# Substitutions in an antibody Fv against ribosomal protein S27A

The starting design was an antibody Fv, a paired heavy and light variable domain, modelled against 40S ribosomal protein S27A from Pentapetalae. The target sequence may represent just one domain of that protein. All structures and changes in binding described here were computed, and none was measured.

Target: MHKYDEALQEGMCCVVNGIFVKTSSGKTIALEVKCSDTIGNVKAMIQNKEGISPDEQVVIFNKMVPEDIDTLTYFYIKNESTLTLITKSKGDANICPDL

Starting design: VH: EVQLLESGGGLVQPGGSLRLSCAASGFTLDDYAMSWVRQAPGKGLEWVSAIYYFVGITYYADSVKGRFTISRDNSKNTLYLQMNSLRAEDTAVYYCAKRSRDSRTFDFWGQGTLVTVSS VL: DIQMTQSPSSLSASVGDRVTITCRASQSSPGPANWYQQKPGKAPKLLIYAANKLQSGVPSRFSGSGSGTDFTLTISSLQPEDFATYYCQQFPGNLATFGQGTKVEIK

Predicted complex (target, then binder):
């Protein structure tokens, strides 16, 4: 099932203005985003708020690992979606398959 | 300089097992997504499996799910493919391939190792 | 299940010819296609990424175009070293899929 096909097929502009990022410590970060933002942009926003280098970050959505060049819409990350953040300094212990 | 060197191919009977290795140099293996891609004699390329970054999330083509396991040993900077319950249609040259972090591509490939499954 | 179909499956051409290879994806969702060249006994080599961007070190006679489900690789003036098999490729999510390949032979 490829939900991002539905958004592209309808030809609508993406409506994403806010997402959440949940860390392994249980903290939830709110980010202001737009649909043209990439995962790399999101990691830079996390760096600004949390001081974590983007190279040490992996974000997970719906059991998928979007890559830095992917736009939010490519993986159907919608308004108020929650991403899971795993960091290299803590990510080795447990990845977060509980999504 | 990025280099990928596959090994472990050979002749095996149907139902047998084989483990392929891919020694990586010039980069740290778990900083990237890595894949196995195979090519049956005279046929096209077929993606087999991937392992993503330090988190180690794995994906498999339907044709190999439940039979193949991708893994790695970061201390040896080496990628593995454990192949069980081998079938004649698994006969192929197996390549390891590195994903680029800057583009959605397979930017570096090994030269491949041949697996032949026959009685 | 994302599939890519290349056309033609093989072609014969002379040095200097313009060669066009097409690739159709079953769905538009995986994004732009990449193109690889493979010579006999060798690993594939990346030529074009993101549908139309030339990889470093690749001659400018190679170009790519297309969007949605339809992608094209063009060789503007075929050279003797261009006889090879060409594959289109996409990444549906975290998976990957290849076209079946197009063999380009010298006439």
């Amino acid at each position: 099932m490829h939900k991002y096909d539905e958004a592209l097929q309808e030809g609508m502009c993406c409506v994403v203005n806010g997402i959440f990022v949940k860390t392994s410590s249980g903290k939830t970060i709110a980010l202001e985003v737009k649909c043209s933002d990439t995962i790399g942009n999101v990691k830079a926003m996390i760096q600004n708020k949390e001081g974590i280098s983007p190279d040490e970050q992996v974000v997970i959505f719906n059991k998928m690992v979007p890559e830095d060049i992917d736009t939010l819409t490519y993986f159907y990350i919608k308004n108020e979606s929650t991403l899971t953040l795993i960091t290299k300094s803590k990510g080795d212990a447990n990845i977060c398959p509980d999504l | 300089e990025v280099q990928l060197l596959e090994s472990g191919g050979g002749l095996v009977q149907p139902g047998g097992s084989l483990r392929l290795s891919c020694a990586a140099s010039g980069f740290t293996l778990d900083d990237y997504a890595m894949s196995w891609v195979r090519q049956a004699p005279g046929k096209g390329l077929e993606w087999v499996s991937a392992i993503y970054y330090f988190v180690g999330i794995t994906y498999y083509a339907d044709s190999v799910k439940g039979r193949f396991t991708i893994s790695r040993d970061n201390s040896k900077n080496t990628l593995y493919l454990q192949m069980n319950s081998l079938r004649a249609e698994d006969t192929a040259v197996y390549y390891c391939a590195k994903r680029s972090r800057d583009s959605r591509t397979f930017d570096f490939w090994g030269q491949g190792t041949l697996v032949t499954v026959s009685s | 299940d994302i599939q890519m179909t290349q056309s033609p499956s093989s072609l014969s051409a002379s040095v200097g010819d313009r060669v066009t290879i097409t690739c159709r994806a079953s769905q538009s969702s995986p994004g732009p296609a990449n193109w690889y060249q493979q010579k006999p006994g060798k690993a594939p080599k990346l030529l074009i990424y993101a549908a139309n961007k030339l990889q470093s070190g690749v001659p400018s006679r190679f170009s790519g175009s297309g969007s949605g489900t339809d992608f094209t690789l063009t060789i503007s003036s075929l050279q003797p070293e261009d006889f090879a098999t060409y594959y289109c490729q996409q990444f549906p999510g975290n998976l990957a899929t290849f076209g079946q390949g197009t063999k380009v032979e010298i006439k």

Residues are numbered sequentially along each chain. Antibody residues are marked heavy or light, and the others belong to the target.

CDR-H2 (heavy Y52, Y53, F54, V55 and I57) covered a hydrophobic patch formed by V58, I60, V65 and I86. In CDR-H3, heavy R99 and R104 formed salt bridges with E67 and D70, while heavy R101 lay near the like-charged K43. Heavy D31 paired with K88. The backbones of light P30 and F91 hydrogen-bonded to Y74, and heavy Y59 and light N94 to the target's backbone.

Each step changed the current lead, meaning the best design so far, and was compared with it.

## Step 1: heavy I57N

Heavy I57, in CDR-H2, rested against I60 and V65. With asparagine in its place, the design was predicted to bind far worse, and the starting design remained the lead.

No reliable model of the complex emerged. A polar amide is probably a poor substitute for isoleucine's shape and hydrocarbon surface beside these nonpolar side chains.

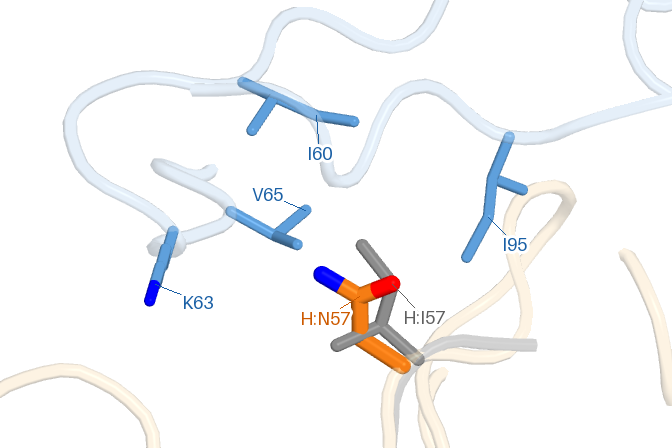
Heavy I57N laid onto the earlier pose near I60, K63 and V65, with the old side chain gray, the new one orange and target residues blue. Dashes in these pictures mark polar contacts in a single prediction; only those that persist from model to model count as bonds in the text.

## Step 2: heavy D30Q

Heavy D30, in CDR-H1, only grazed K88. Exchanging it for glutamine was expected to make little difference, so the lead stayed.

Glutamine was just as marginal a neighbor of K88, and heavy F54 picked up contact with Q57. The acidic charge seems to have contributed little in this design.

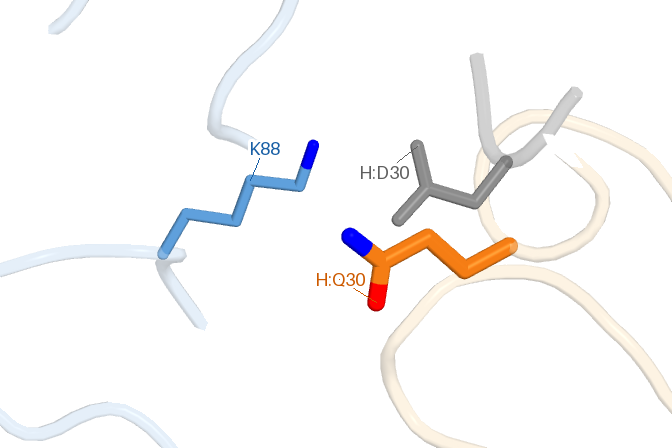
Heavy D30Q beside the target's K88.

## Step 3: heavy F54I

Heavy F54, in CDR-H2, lay against E56, V58, I86, T87 and K88. The change to isoleucine was expected to hurt badly and was dropped.

The variant could not be placed on the target with confidence. Isoleucine is hydrophobic too, but it probably cannot span the surface that a broad, flat ring covers.

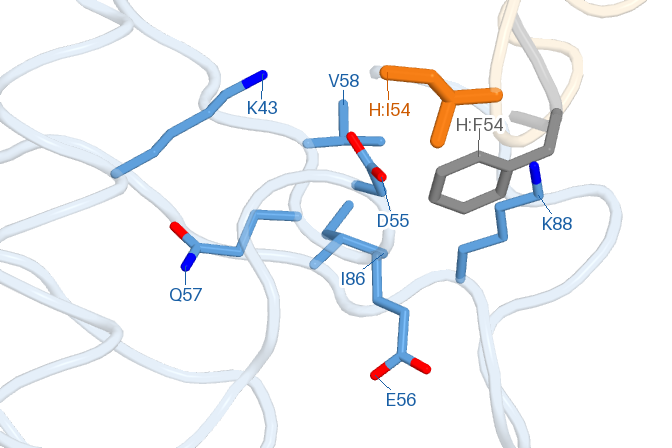
Heavy F54I among target residues including E56, V58, I86 and K88.

## Step 4: heavy D102R

Heavy D102, in CDR-H3, made only glancing contact with I69. Reversing its charge with arginine left predicted binding about the same, and the lead was kept.

Arginine also did no more than brush I69, which suggests that this position lay too far out for its charge to matter. Elsewhere, heavy D30 formed a salt bridge with K88, without evident benefit.

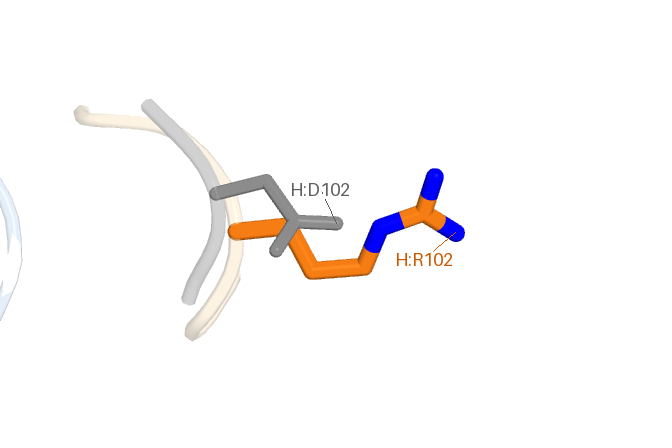
Heavy D102R, with no target residue close enough to be drawn.

## Step 5: heavy D31F

Heavy D31, in CDR-H1, held a salt bridge with K88. The phenylalanine variant was predicted to bind better and became the current lead.

The ring settled against D55, and neighboring heavy D30 took over the pairing with K88. Heavy F54 reached Q57 and heavy R101 gained a salt bridge with D68, although heavy Y53 lost its hydrogen bond to E67. The design may have profited from adding packing while keeping a partner for K88. The heavy D30 bridge and the Q57 contact had each appeared before without improvement, so neither is likely to explain the gain alone.

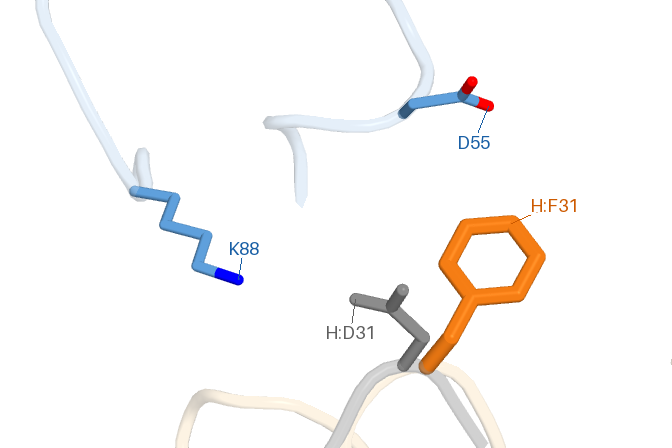
Heavy D31F with the target's D55 and K88.

## Step 6: heavy R99H

Heavy R99, in CDR-H3, formed a salt bridge with E67. Histidine here was expected to hurt greatly, leaving the lead unchanged.

The modelled placement became uncertain. Histidine is shorter than arginine and mostly uncharged at neutral pH, so it probably could not sustain the pairing.

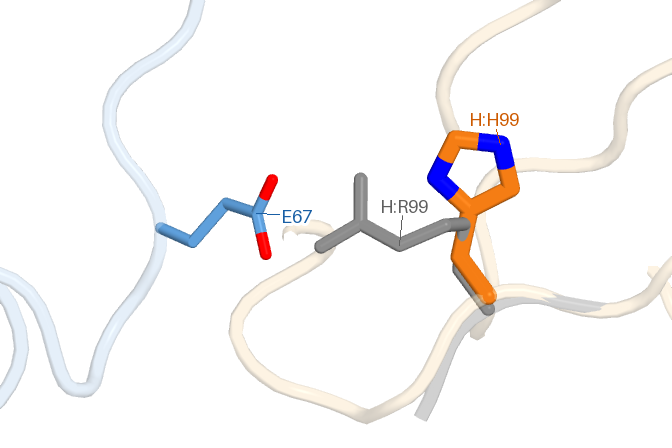
Heavy R99H laid onto the earlier pose beside E67.

## Step 7: heavy F54N

In the current lead, heavy F54 touched E56, Q57, V58, I86, T87 and K88. Asparagine gave a design predicted to bind much worse, and it was set aside.

There was no dependable pose to inspect. A small polar group would presumably leave V58 and I86 poorly covered.

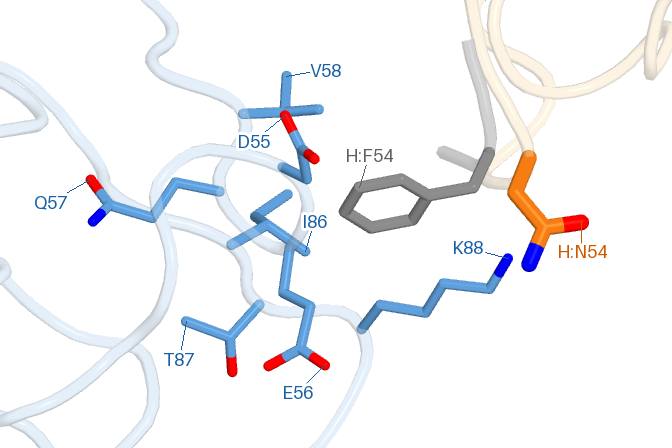
Heavy F54N laid onto the earlier pose, with E56, Q57, V58, I86, T87 and K88.

## Step 8: heavy F54I

Isoleucine again replaced the ring that reached from E56 to K88, this time with heavy F31 present. As before, it was expected to hurt severely, and phenylalanine stayed.

The complex was again uncertain. The added ring in CDR-H1 apparently could not make up for the one removed from CDR-H2.

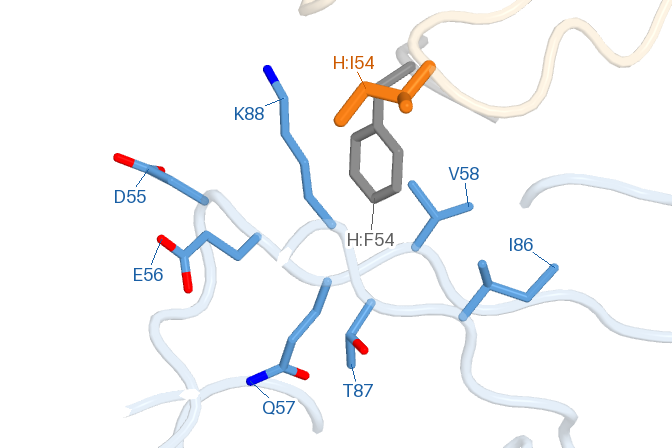
Heavy F54I laid onto the earlier pose, near E56, V58, I86 and K88.

## Step 9: heavy F54E

Glutamate was next placed at heavy position 54, where phenylalanine had contacted both the hydrophobic patch and K88. This design was predicted to bind far worse and did not replace the lead.

No trustworthy pose resulted. Although glutamate could in principle pair with K88, it would also bring negative charge near D55 and E56 and give up the ring's packing.

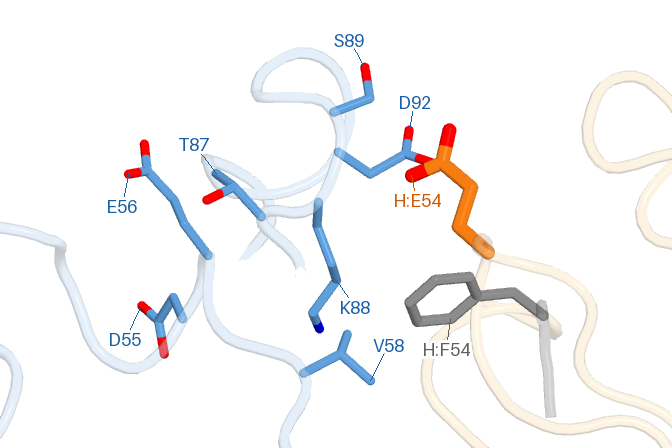
Heavy F54E with target residues including D55, E56, V58 and K88.

## Step 10: heavy F54G

Glycine removed the side chain that had covered V58, I86 and their neighbors. A large loss of binding was predicted, and the lead held.

This variant also lacked a well-defined placement. Glycine offers almost nothing to pack and may loosen the loop. Since aliphatic, polar, acidic and minimal replacements all fared poorly, the common cause was most likely the missing aromatic ring.

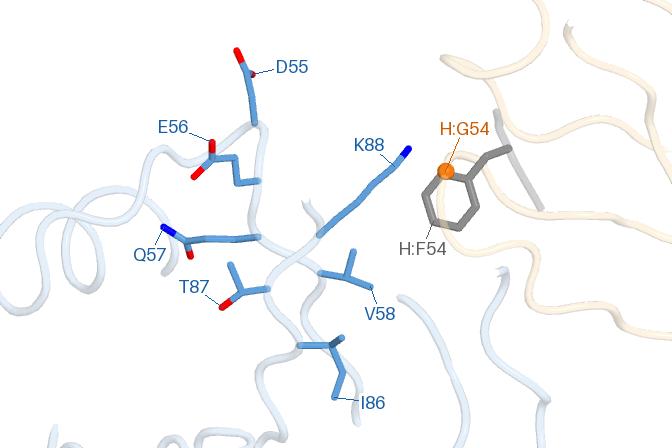
Heavy F54G facing E56, Q57, V58, I86, T87 and K88.

## Step 11: light N94D

Light N94, in CDR-L3, lay against V65 and hydrogen-bonded to its backbone. Aspartate was expected to hurt considerably, so asparagine was retained.

The binding arrangement could not be established. Aspartate has nearly the same shape, but its side chain cannot donate a hydrogen bond, and its charge would lie near E67. Either difference could be responsible.

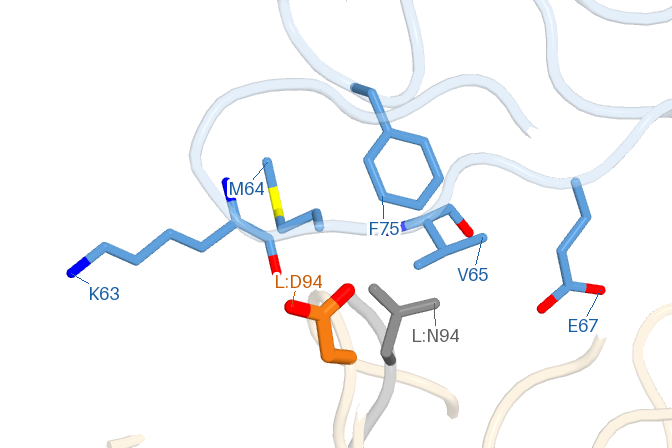
Light N94D laid onto the earlier pose, near M64, V65 and E67.

## Step 12: heavy I57L

Heavy I57, still against I60 and V65, was exchanged for its isomer leucine. The variant was predicted to bind far worse and was not carried forward.

Leucine touched the same residues, while heavy R104 lost a salt bridge that it made with E67 in the lead. The local contacts do not explain so large a drop. Taken with the asparagine result, it hints that isoleucine's branching close to the backbone mattered, beyond simple hydrophobicity.

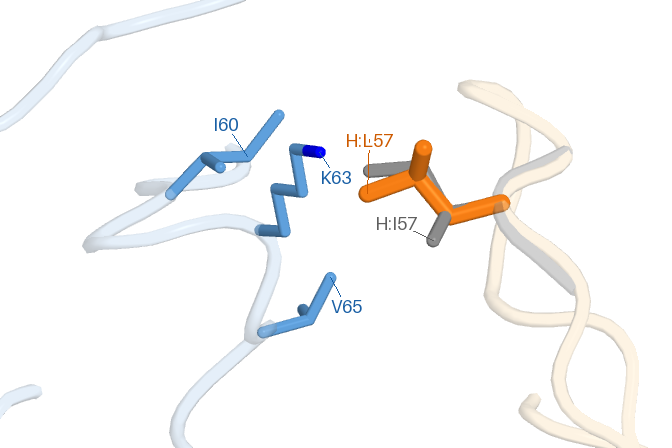
Heavy I57L near I60, K63 and V65, with the old binder laid onto the new pose.

## Step 13: heavy R104K

Heavy R104, in CDR-H3, bridged to E67 and D70, and both leaned on and hydrogen-bonded to Y74. Lysine was expected to help, and heavy D31F/R104K became the current lead.

Lysine kept both salt bridges and gave up the Y74 contacts, lying along I69 and D70 instead. Its slimmer, flexible side chain may fit this acidic loop more comfortably while supplying the same charge.

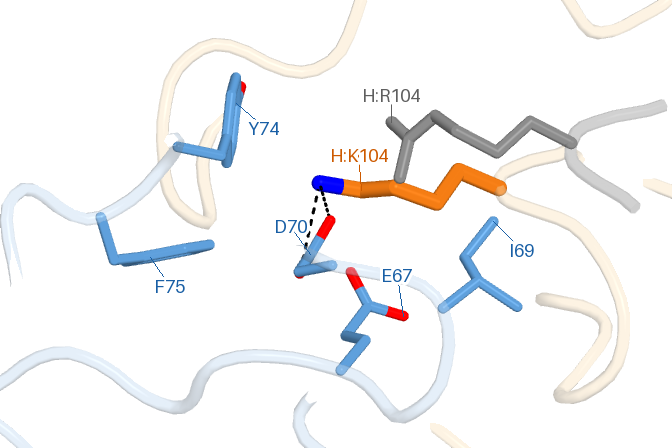
Heavy R104K with E67, I69, D70, Y74 and F75.

## Step 14: heavy Y52Q

Heavy Y52, in CDR-H2, was in contact with V65 and E67. With glutamine, the design was predicted to bind much worse, and the substitution was discarded.

The model gave no convincing pose. A flexible amide probably cannot cover V65 or support the surrounding loop as a rigid ring does.

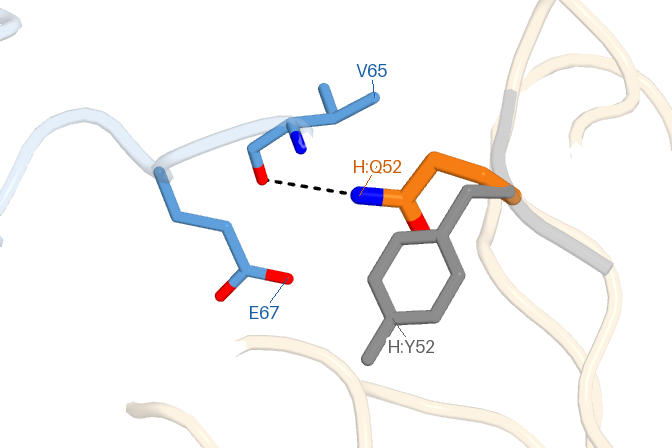
Heavy Y52Q beside V65 and E67.

## Step 15: heavy Y53N

In the current lead, heavy Y53 of CDR-H2 rested on V58 and V65 and once again hydrogen-bonded to E67. Shortening it to asparagine was expected to hurt a great deal, so tyrosine remained.

Asparagine reached only V58, and heavy F31 lost its contact with D55. Tyrosine's length probably let it cover the hydrophobic patch and deliver a hydroxyl to the acidic loop at once.

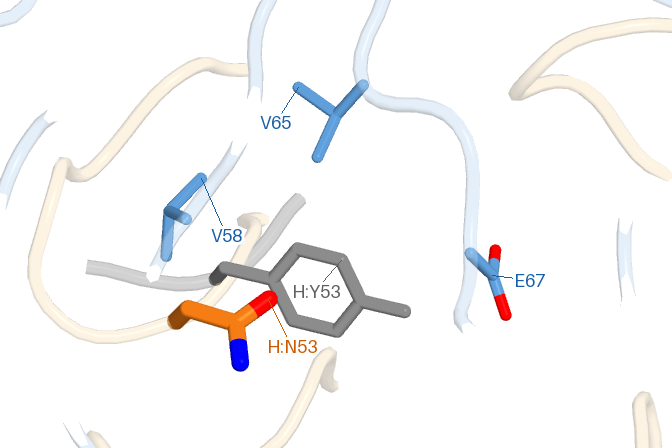
Heavy Y53N with V58, V65 and E67.

## Step 16: heavy K104V

Heavy K104 paired with E67 and D70 and lay against I69 and D70. The valine variant was predicted to bind far worse, and lysine was kept.

Its position on the target was unresolved. Short, neutral valine can form neither salt bridge. Across arginine, lysine and valine, the apparent requirement was a positive charge on a long side chain.

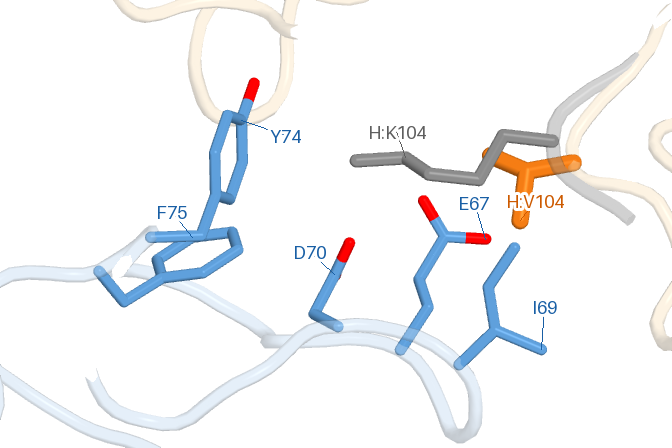
Heavy K104V laid onto the earlier pose, near E67, I69, D70 and Y74.

## Step 17: light G93R

Light G93, in CDR-L3, scarcely reached Y74 and F75. Arginine was expected neither to help nor to hurt appreciably, and the lead stood.

Arginine contacted M64, Y74, F75 and Y76, with hydrogen bonds to both tyrosines. The pose shifted, heavy Y53 came against E67, and heavy F54 left Q57. The cost of rearranging and of immobilizing a long side chain may have offset the new interactions. More contacts did not guarantee better predicted binding.

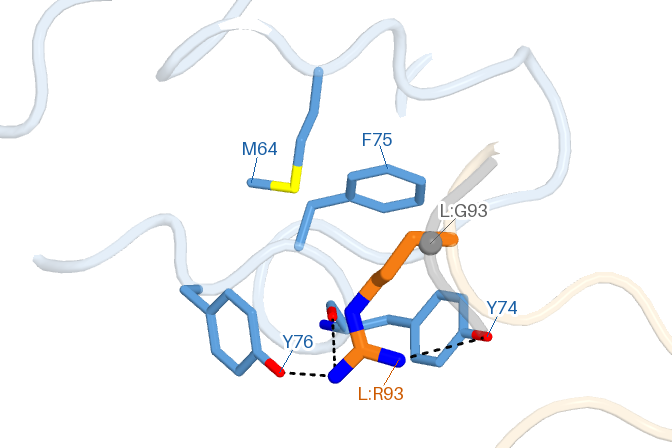
Light G93R with M64, Y74, F75 and Y76.

## The resulting design

The best design carried heavy D31F/R104K and an unchanged light chain. It was predicted to bind far better than the starting design, with a confidently modelled interface.

Final design: VH: EVQLLESGGGLVQPGGSLRLSCAASGFTLDFYAMSWVRQAPGKGLEWVSAIYYFVGITYYADSVKGRFTISRDNSKNTLYLQMNSLRAEDTAVYYCAKRSRDSKTFDFWGQGTLVTVSS VL: DIQMTQSPSSLSASVGDRVTITCRASQSSPGPANWYQQKPGKAPKLLIYAANKLQSGVPSRFSGSGSGTDFTLTISSLQPEDFATYYCQQFPGNLATFGQGTKVEIK

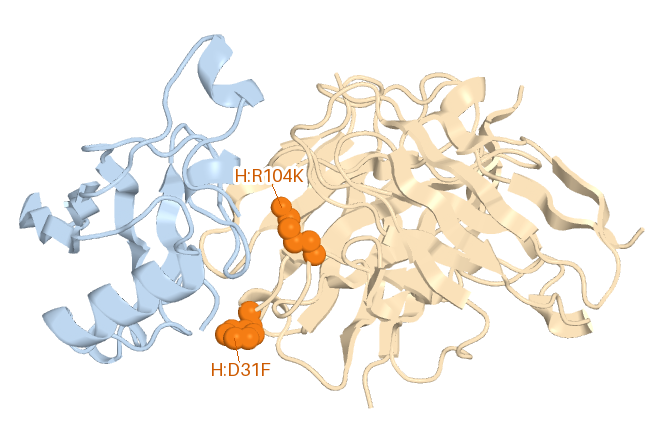
The whole final complex, with the target pale blue, the binder pale orange and the changed side chains, heavy F31 and K104, as orange spheres.

## What this target wants from a binder

The predictions favor closely fitted CDR-H2 side chains over V58, I60, V65 and I86: aromatic rings at heavy 52, 53 and 54, and isoleucine at heavy 57. They also favor long, positive side chains facing E67 and D70, with arginine at heavy 99 and lysine ahead of arginine at heavy 104. Phenylalanine suited heavy 31 beside D55, with heavy D30 available for K88, and light 94 preferred a neutral amide against V65.

They argue against shrinking the CDR-H2 rings, assuming that leucine can stand in for isoleucine, removing the positive charges at heavy 99 or 104, or placing an acid at heavy 54 or light 94. The peripheral positions heavy 30, heavy 102 and light 93 each tolerated the substitution tried, but none offered a predicted gain.